# Recognition of a YciI family protein by a nanobody

The site on this YciI family protein, from an unclassified Georgenia, posed a mixed chemical problem. Nonpolar side chains lay beside charged groups and glycine-rich loops, so a binder had to cover greasy surface while compensating any polar groups it took out of water. All structures and outcomes described here were computed; none was measured.

Target sequence: MAMRVLLQYLAGEVPEAERADNVAALWAWVDDLAARPEHVLTVAVGEGVRVSADGVGPAAGSVFGVSVVDVADLDAATALVRDWPELAYGGAVDARPELVR

Starting nanobody: QVQLVESGGGLVQPGGSLRLSCAASGFTFSEYSMNWYRQVPGQGLEWVTSILSNGKKLYADSVKGRFTVSRDNPKSTVSLQMNSLKPEDTGVYYCMAQVLFFFYSEHWGQGTQVTVSS

A model of the two together, with the target as the first chain:
Amino acid sequence: MAMRVLLQYLAGEVPEAERADNVAALWAWVDDLAARPEHVLTVAVGEGVRVSADGVGPAAGSVFGVSVVDVADLDAATALVRDWPELAYGGAVDARPELVR
Amino acid sequence: QVQLVESGGGLVQPGGSLRLSCAASGFTFSEYSMNWYRQVPGQGLEWVTSILSNGKKLYADSVKGRFTVSRDNPKSTVSLQMNSLKPEDTGVYYCMAQVLFFFYSEHWGQGTQVTVSS
């Protein structure tokens, strides 16, 4: 049985001299993930806005992409992201299982 | 090597105006969103306004209609026109640059004092 997991990619602090190579490595990594049967979708995102009771302001946080994958369990999800390139820069991946009604 | 330098603060009477400026160097200014925050005495840091890299302007409800943010990418500056100033606008105003594009970076200025008092 598979579970659906949201992967949230949290940005690290990448030195300016390494940014172009890091972006290339991140796209190559996403291409490899997208070729896997577990992969459902990936969206890369940038800065955004936050809607709250106080109005519209800048979005907080460092999420710059998400993927949805179908995996056997959370251990399988963590295995998919073990080599995610931005981990070397203090980035992180949050793997969160879908809540089922 | 990254620098953000605020200027234009000062003492002004209620109802008056000030124009703050922030000069940036050491990064690709046009890629960053520019933000103004203020430190109000006895309170925490409060977001005031932002102008995103695509030019979209955002304002805290407390300053809408009174404050106008703008940027000049060729000159690497962001400005804050503050009209109809109130005593509660008193504080240290900080310029902050941030970007999120497969990496996150933020840079802060040292602040400029704005005092609104009779």

Numbering is sequential along each chain. At the start, the binder's CDR3 loop met the target through L100, F102, F103 and Y104. Binder S33 hydrogen-bonded to target E47, while binder W47 and L58 rested against target G57 and P58. Each design was made from, and compared with, the best so far, called the working design.

1. L100H replaced a CDR3 leucine that lay against target S62 and F64. The design was predicted to bind worse and was set aside. No reliable pose emerged, but polar histidine may have been a poor partner for the target's phenyl ring.

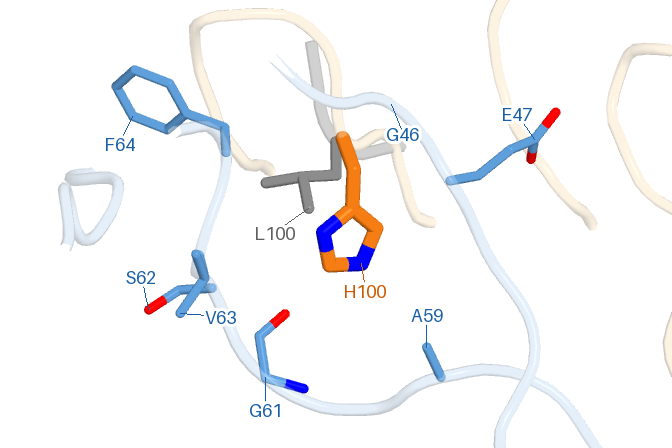
L100H near target S62 and F64, with the old side chain gray, the new one orange and target residues blue. Here and below, any dashes link polar atoms that lie close in one sampled model; some don't hold up in repeat predictions, and the text doesn't count them.

2. F103L removed a CDR3 ring that contacted target V14 and R19. The modelled interaction got weaker, and the binder could not be placed with confidence. Leucine preserved nonpolar character, so the ring's size or flat face probably mattered.

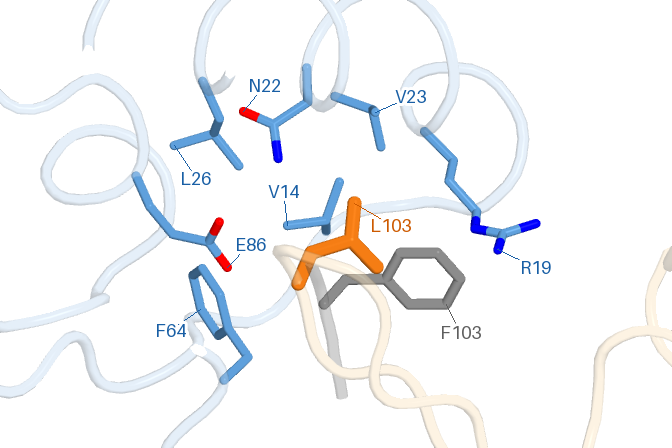
F103L beside target V14 and R19.

3. S50T added a methyl group to a CDR2 serine that grazed target P58. Predicted binding was essentially unchanged. Threonine sat more fully against the proline, apparently to little benefit, and the working design kept serine.

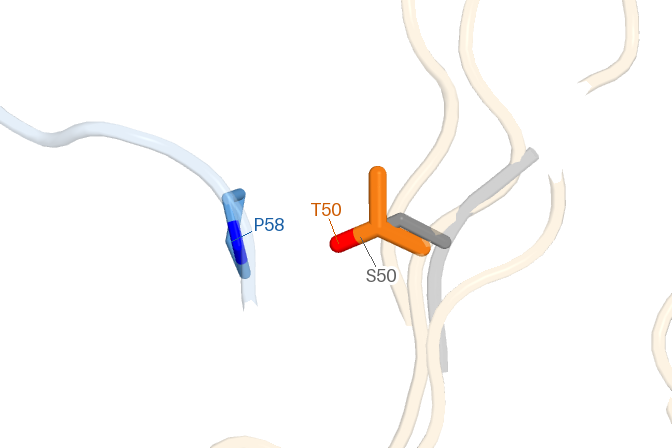
S50T next to target P58.

4. V99N and Y104H altered CDR3, where the valine had brushed target E47 and the tyrosine had touched target S62 and formed a backbone hydrogen bond with target G12. The pair was predicted to be very harmful. No dependable pose was found, and this design alone could not separate the two effects.

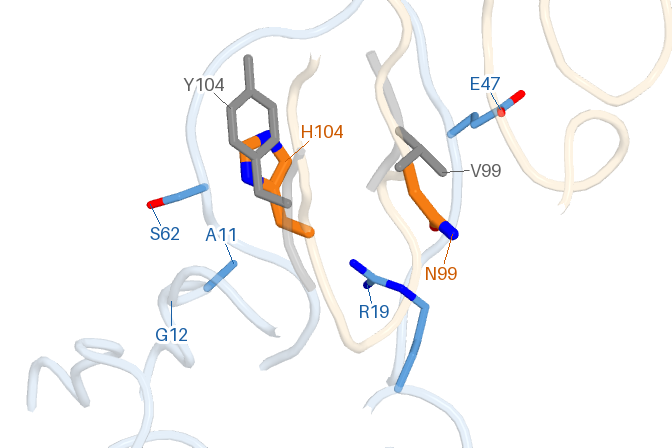
Y104H and V99N with target G12, E47 and S62.

5. S50L, L100S, F102Y and Y104E came together. Binder F102 had nestled among target V23, L26, W27, A44 and F64, while the other three had touched target P58, S62 or F64. Predicted binding was far worse, with no trustworthy pose. Adding polarity to three packing residues was a plausible cause, though no substitution could be singled out.

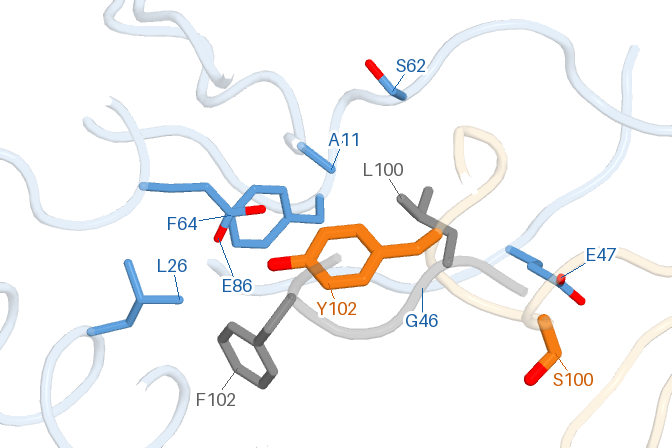
F102Y and L100S laid onto the earlier pose, near target L26, S62 and F64.

6. L52R exchanged a CDR2 leucine that only just reached target V49. This design was predicted to bind better and became the working design. Arginine lay along target E47, formed a salt bridge with it and hydrogen-bonded to the backbone of target G48. These complementary polar contacts presumably outweighed the packing that binder L58 lost against target G57 and P58.

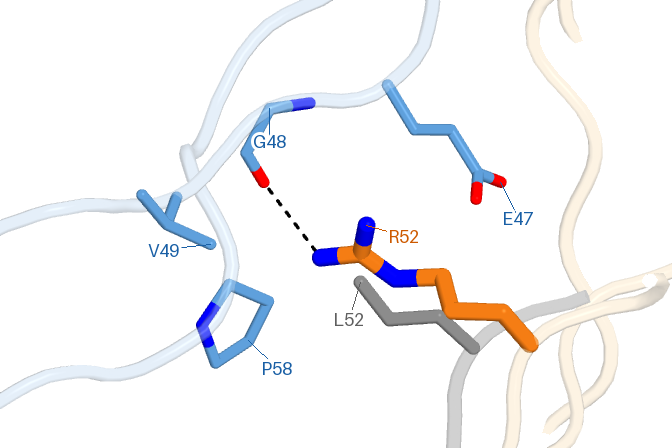
L52R beside target E47, G48 and V49.

7. Y104H, now alone, replaced the tyrosine that met target G12 and S62. It was predicted to be harmless, though no improvement, and was not kept. Histidine preserved both contacts, as was reasonable for another ring and a hydrogen bond made between backbones. This cast suspicion on V99N in design 4, although the working design had since changed.

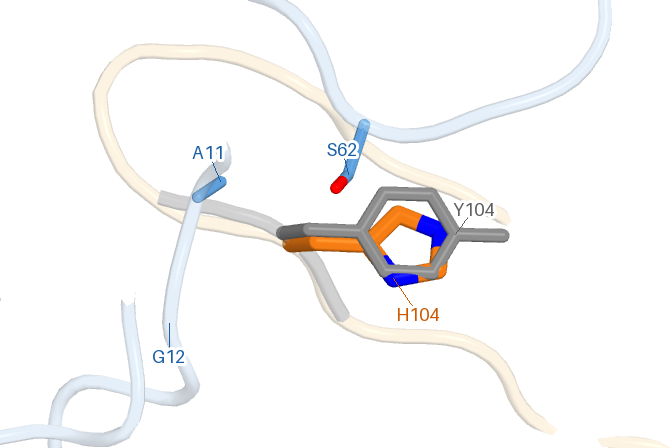
Y104H with target A11, G12 and S62.

8. F102V shortened the side chain lodged among target V23, L26, W27, A44 and F64. The modelled interaction became much weaker, and no convincing pose remained. Valine, although nonpolar, was probably too short to reach into this cluster.

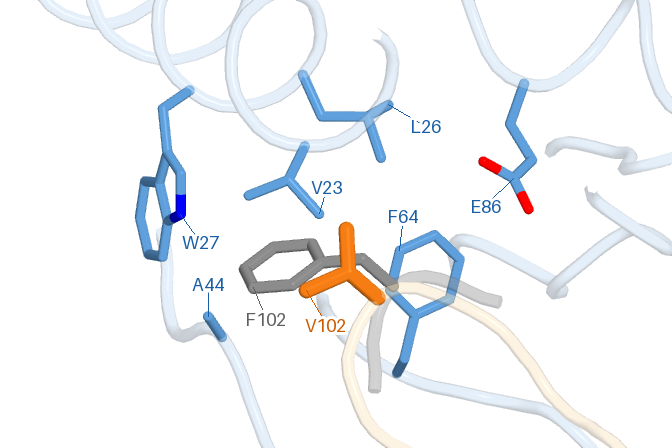
F102V among target V23, L26, W27, A44 and F64.

9. L100A and Y104G cut back two residues that between them touched target G12, S62 and F64. Together they were predicted to be harmful. The pose shifted, leaving alanine skimming target G46 and E47 and glycine skimming target A11. A new hydrogen bond from binder Y32 to target E16 apparently could not repay the lost contacts.

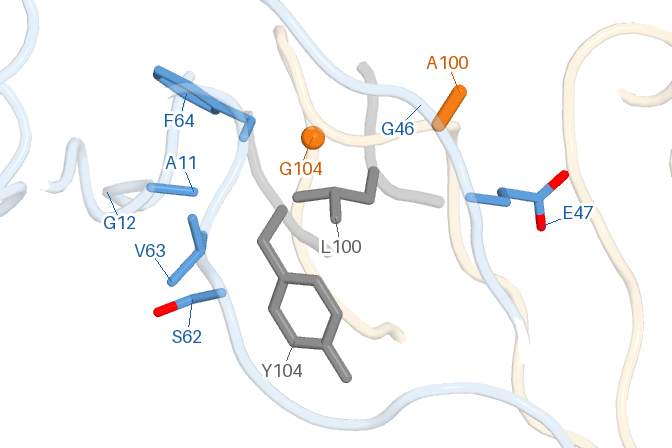
L100A and Y104G near target G12, S62 and F64.

10. R52M, Q98V, V99I and F101Y replaced the arginine paired with target E47, two residues at the fringe of that glutamate, and a phenylalanine without a steady partner. The modelled interaction stayed about as strong, and none was adopted. Methionine lay against target E47 and G48, and binder L58 regained its lost contacts; the other new residues touched little. Packing may have offset the missing salt bridge, or the accompanying substitutions may have compensated.

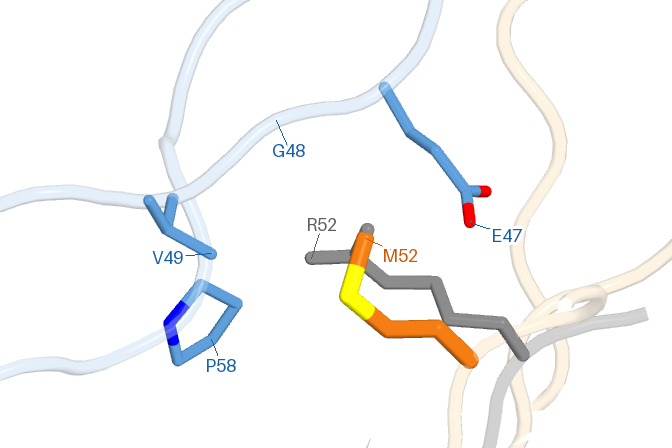
R52M beside target E47 and G48.

11. R52G, K57I, Q98K and V99L removed that same arginine, a lysine with no lasting target contact, and the two residues grazing target E47. The design was predicted to bind far worse. Its pose was uncertain, but glycine offered neither arginine's charge nor methionine's bulk, which may have contributed.

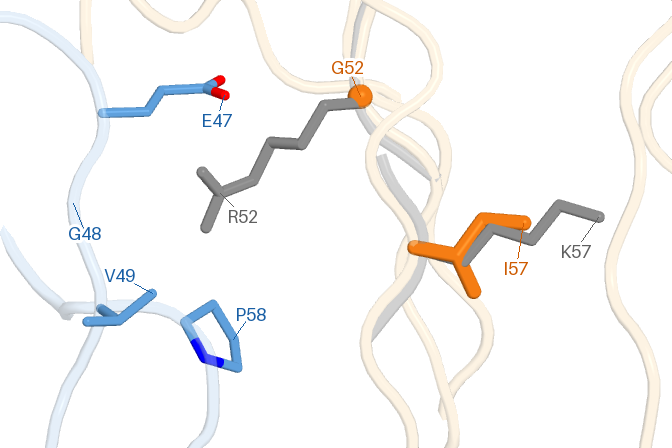
R52G and K57I laid onto the earlier pose, near target E47, G48 and P58.

12. F103E put a carboxylate in place of the ring against target V14 and R19. Predicted binding worsened. Yet glutamate kept both contacts and formed a salt bridge with target R19, while binder W47 and L100 gained packing. The contacts did not explain the loss; the cost of stripping water from the charge was one possibility.

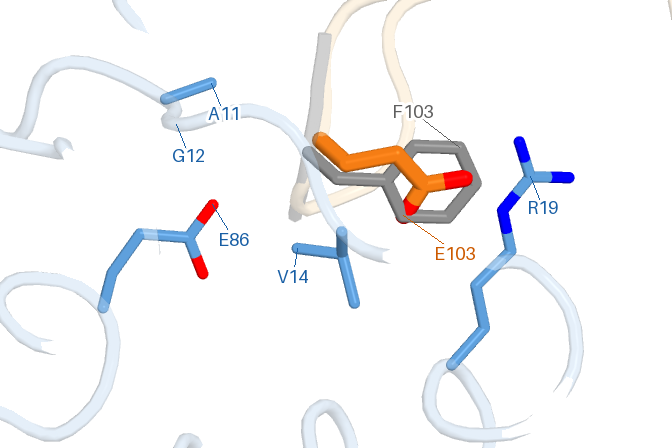
F103E with target V14 and R19.

13. Q98K, V99L, F101P and Y104L changed three CDR3 residues with little or no contact, plus the tyrosine at target G12 and S62. The modelled interaction weakened. Binder L99 met target R19, P101 met target F64, and L104 kept the backbone bond but left target S62. Binder L100 lost target F64 and binder F102 lost target A44, suggesting that the altered loop seated its main anchors less well.

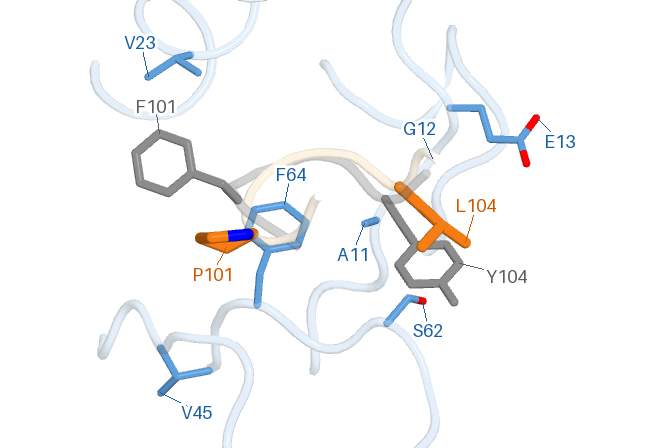
Y104L and F101P near target G12, S62 and F64.

14. K57L and Q98V replaced a CDR2 lysine lacking a steady target partner and a CDR3 glutamine that brushed target E47. The pair was predicted to be helpful, and both were carried forward. Contacts at these positions were unchanged and offered no explanation, although an effect on the binder's own loop conformation was conceivable.

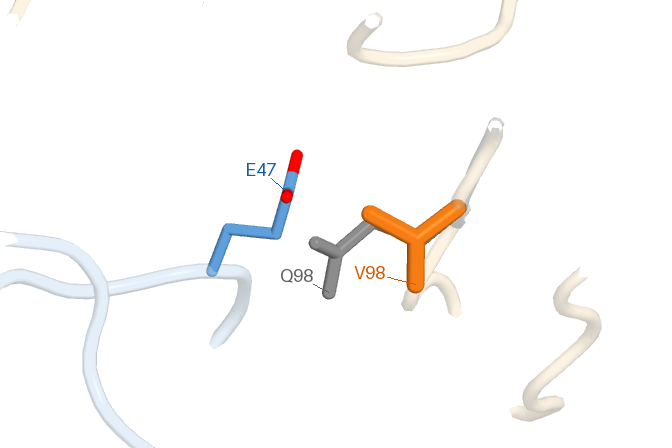
Q98V near target E47.

15. K56Y, V99I, F101D and F102M altered three residues then without steady contact, along with the phenylalanine in the target's nonpolar cluster. The modelled interaction grew stronger, and all four entered the working design. Methionine still reached target V23, L26 and W27; binder Y56 grazed target V49, and I99 and D101 grazed target R19. Binder E31 gained a salt bridge to that arginine and binder L100 reached target G46, though Y104 lost its backbone bond. The gain may have come from this overall adjustment, with no single substitution isolated.

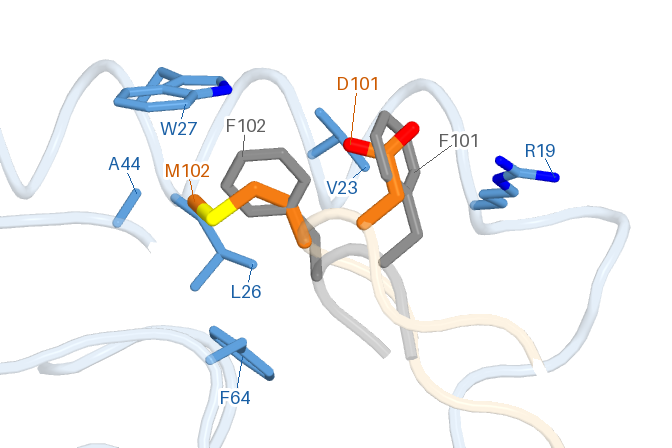
F102M and F101D with target R19, V23, L26 and W27.

16. E31H and Y104F removed the CDR1 carboxylate paired with target R19 and the hydroxyl of the tyrosine now against target A11 and S62. Much worse binding was predicted, without a reliable pose. Loss of the charge pair was a likely contributor, but a role for the hydroxyl could not be excluded.

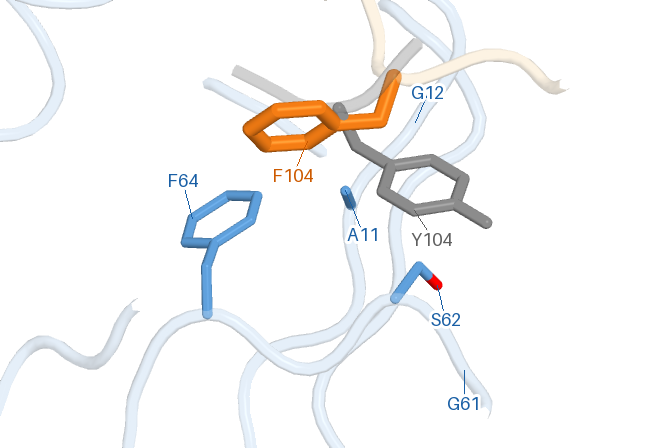
Y104F laid onto the earlier pose, beside target A11 and S62.

17. Y56V, I99T, F103V and Y104L replaced two residues lightly touching target V49 and R19, and two rings covering target V14, R19, A11 and S62. The combination was predicted to be very harmful. Binder V103 and L104 nevertheless kept those partners, the valine adding target N22 and V23. Binder Y32 bonded to target E16, while R52 no longer lay against target E47. These contacts poorly explained so large a loss; smaller side chains may have fitted less snugly.

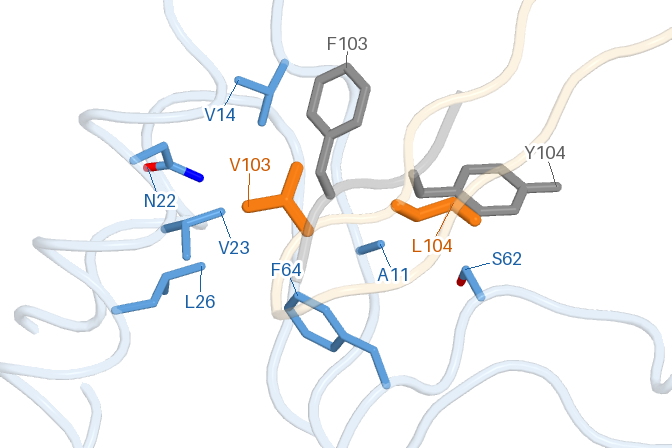
F103V and Y104L near target A11, V14, N22, V23 and S62.

18. S33G and Y104S removed the serine bonded to target E47 and the ring resting on target A11 and S62. The modelled interaction became far weaker, and the working design stood. No pose was dependable, but losing a hydrogen bond and a packing surface together was a reasonable explanation.

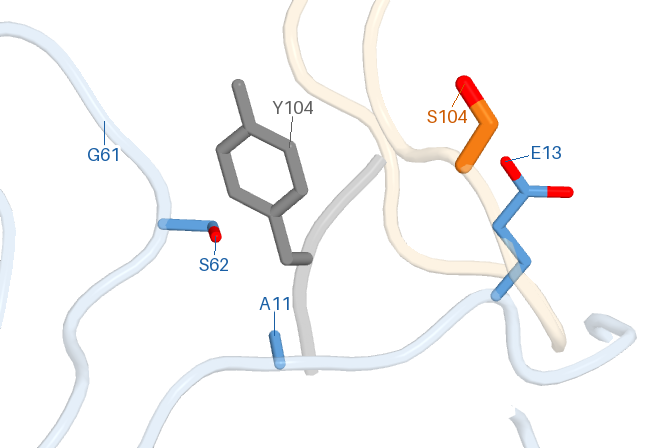
Y104S laid onto the earlier pose, near target A11 and S62.

Design 15 was the best overall and was predicted to bind far better than the start, with a confidently modelled interface. It carried L52R, K56Y, K57L, Q98V, V99I, F101D and F102M.

Final sequence: QVQLVESGGGLVQPGGSLRLSCAASGFTFSEYSMNWYRQVPGQGLEWVTSIRSNGYLLYADSVKGRFTVSRDNPKSTVSLQMNSLKPEDTGVYYCMAVILDMFYSEHWGQGTQVTVSS

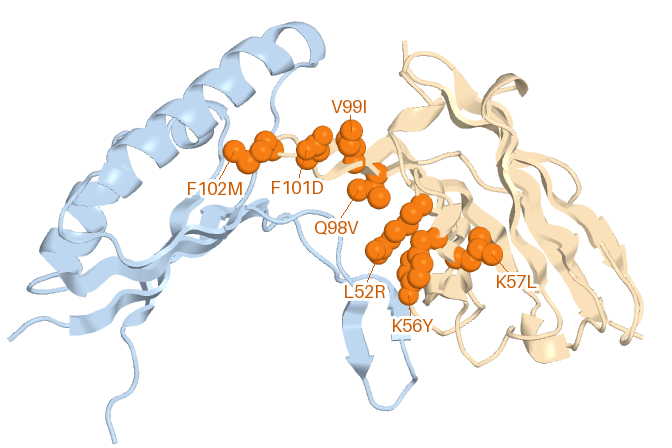
The final complex, with the target pale blue, the binder pale orange and the substituted side chains as orange spheres.

The predictions favored a nonpolar CDR3 core: leucine at binder position 100 against target S62 and F64, a long hydrophobic side chain such as methionine or phenylalanine at 102 against target V23, L26 and W27, and phenylalanine at 103 against target V14 and R19. Position 104 accepted tyrosine or, in an earlier working design, histidine. Binder W47 and L58 covered the target's G57, P58 and V49.

Around that core, the predictions favored partners for the target's charges: binder S33 and R52 for target E47, and binder E31 for target R19. Methionine at 52 was tolerated alongside other substitutions, and L57 with V98 helped despite scant contact. The predictions disfavored histidine at 100, a short side chain at 102, loss of the ring at 103 even in exchange for a salt bridge, and trimming several contact residues at once.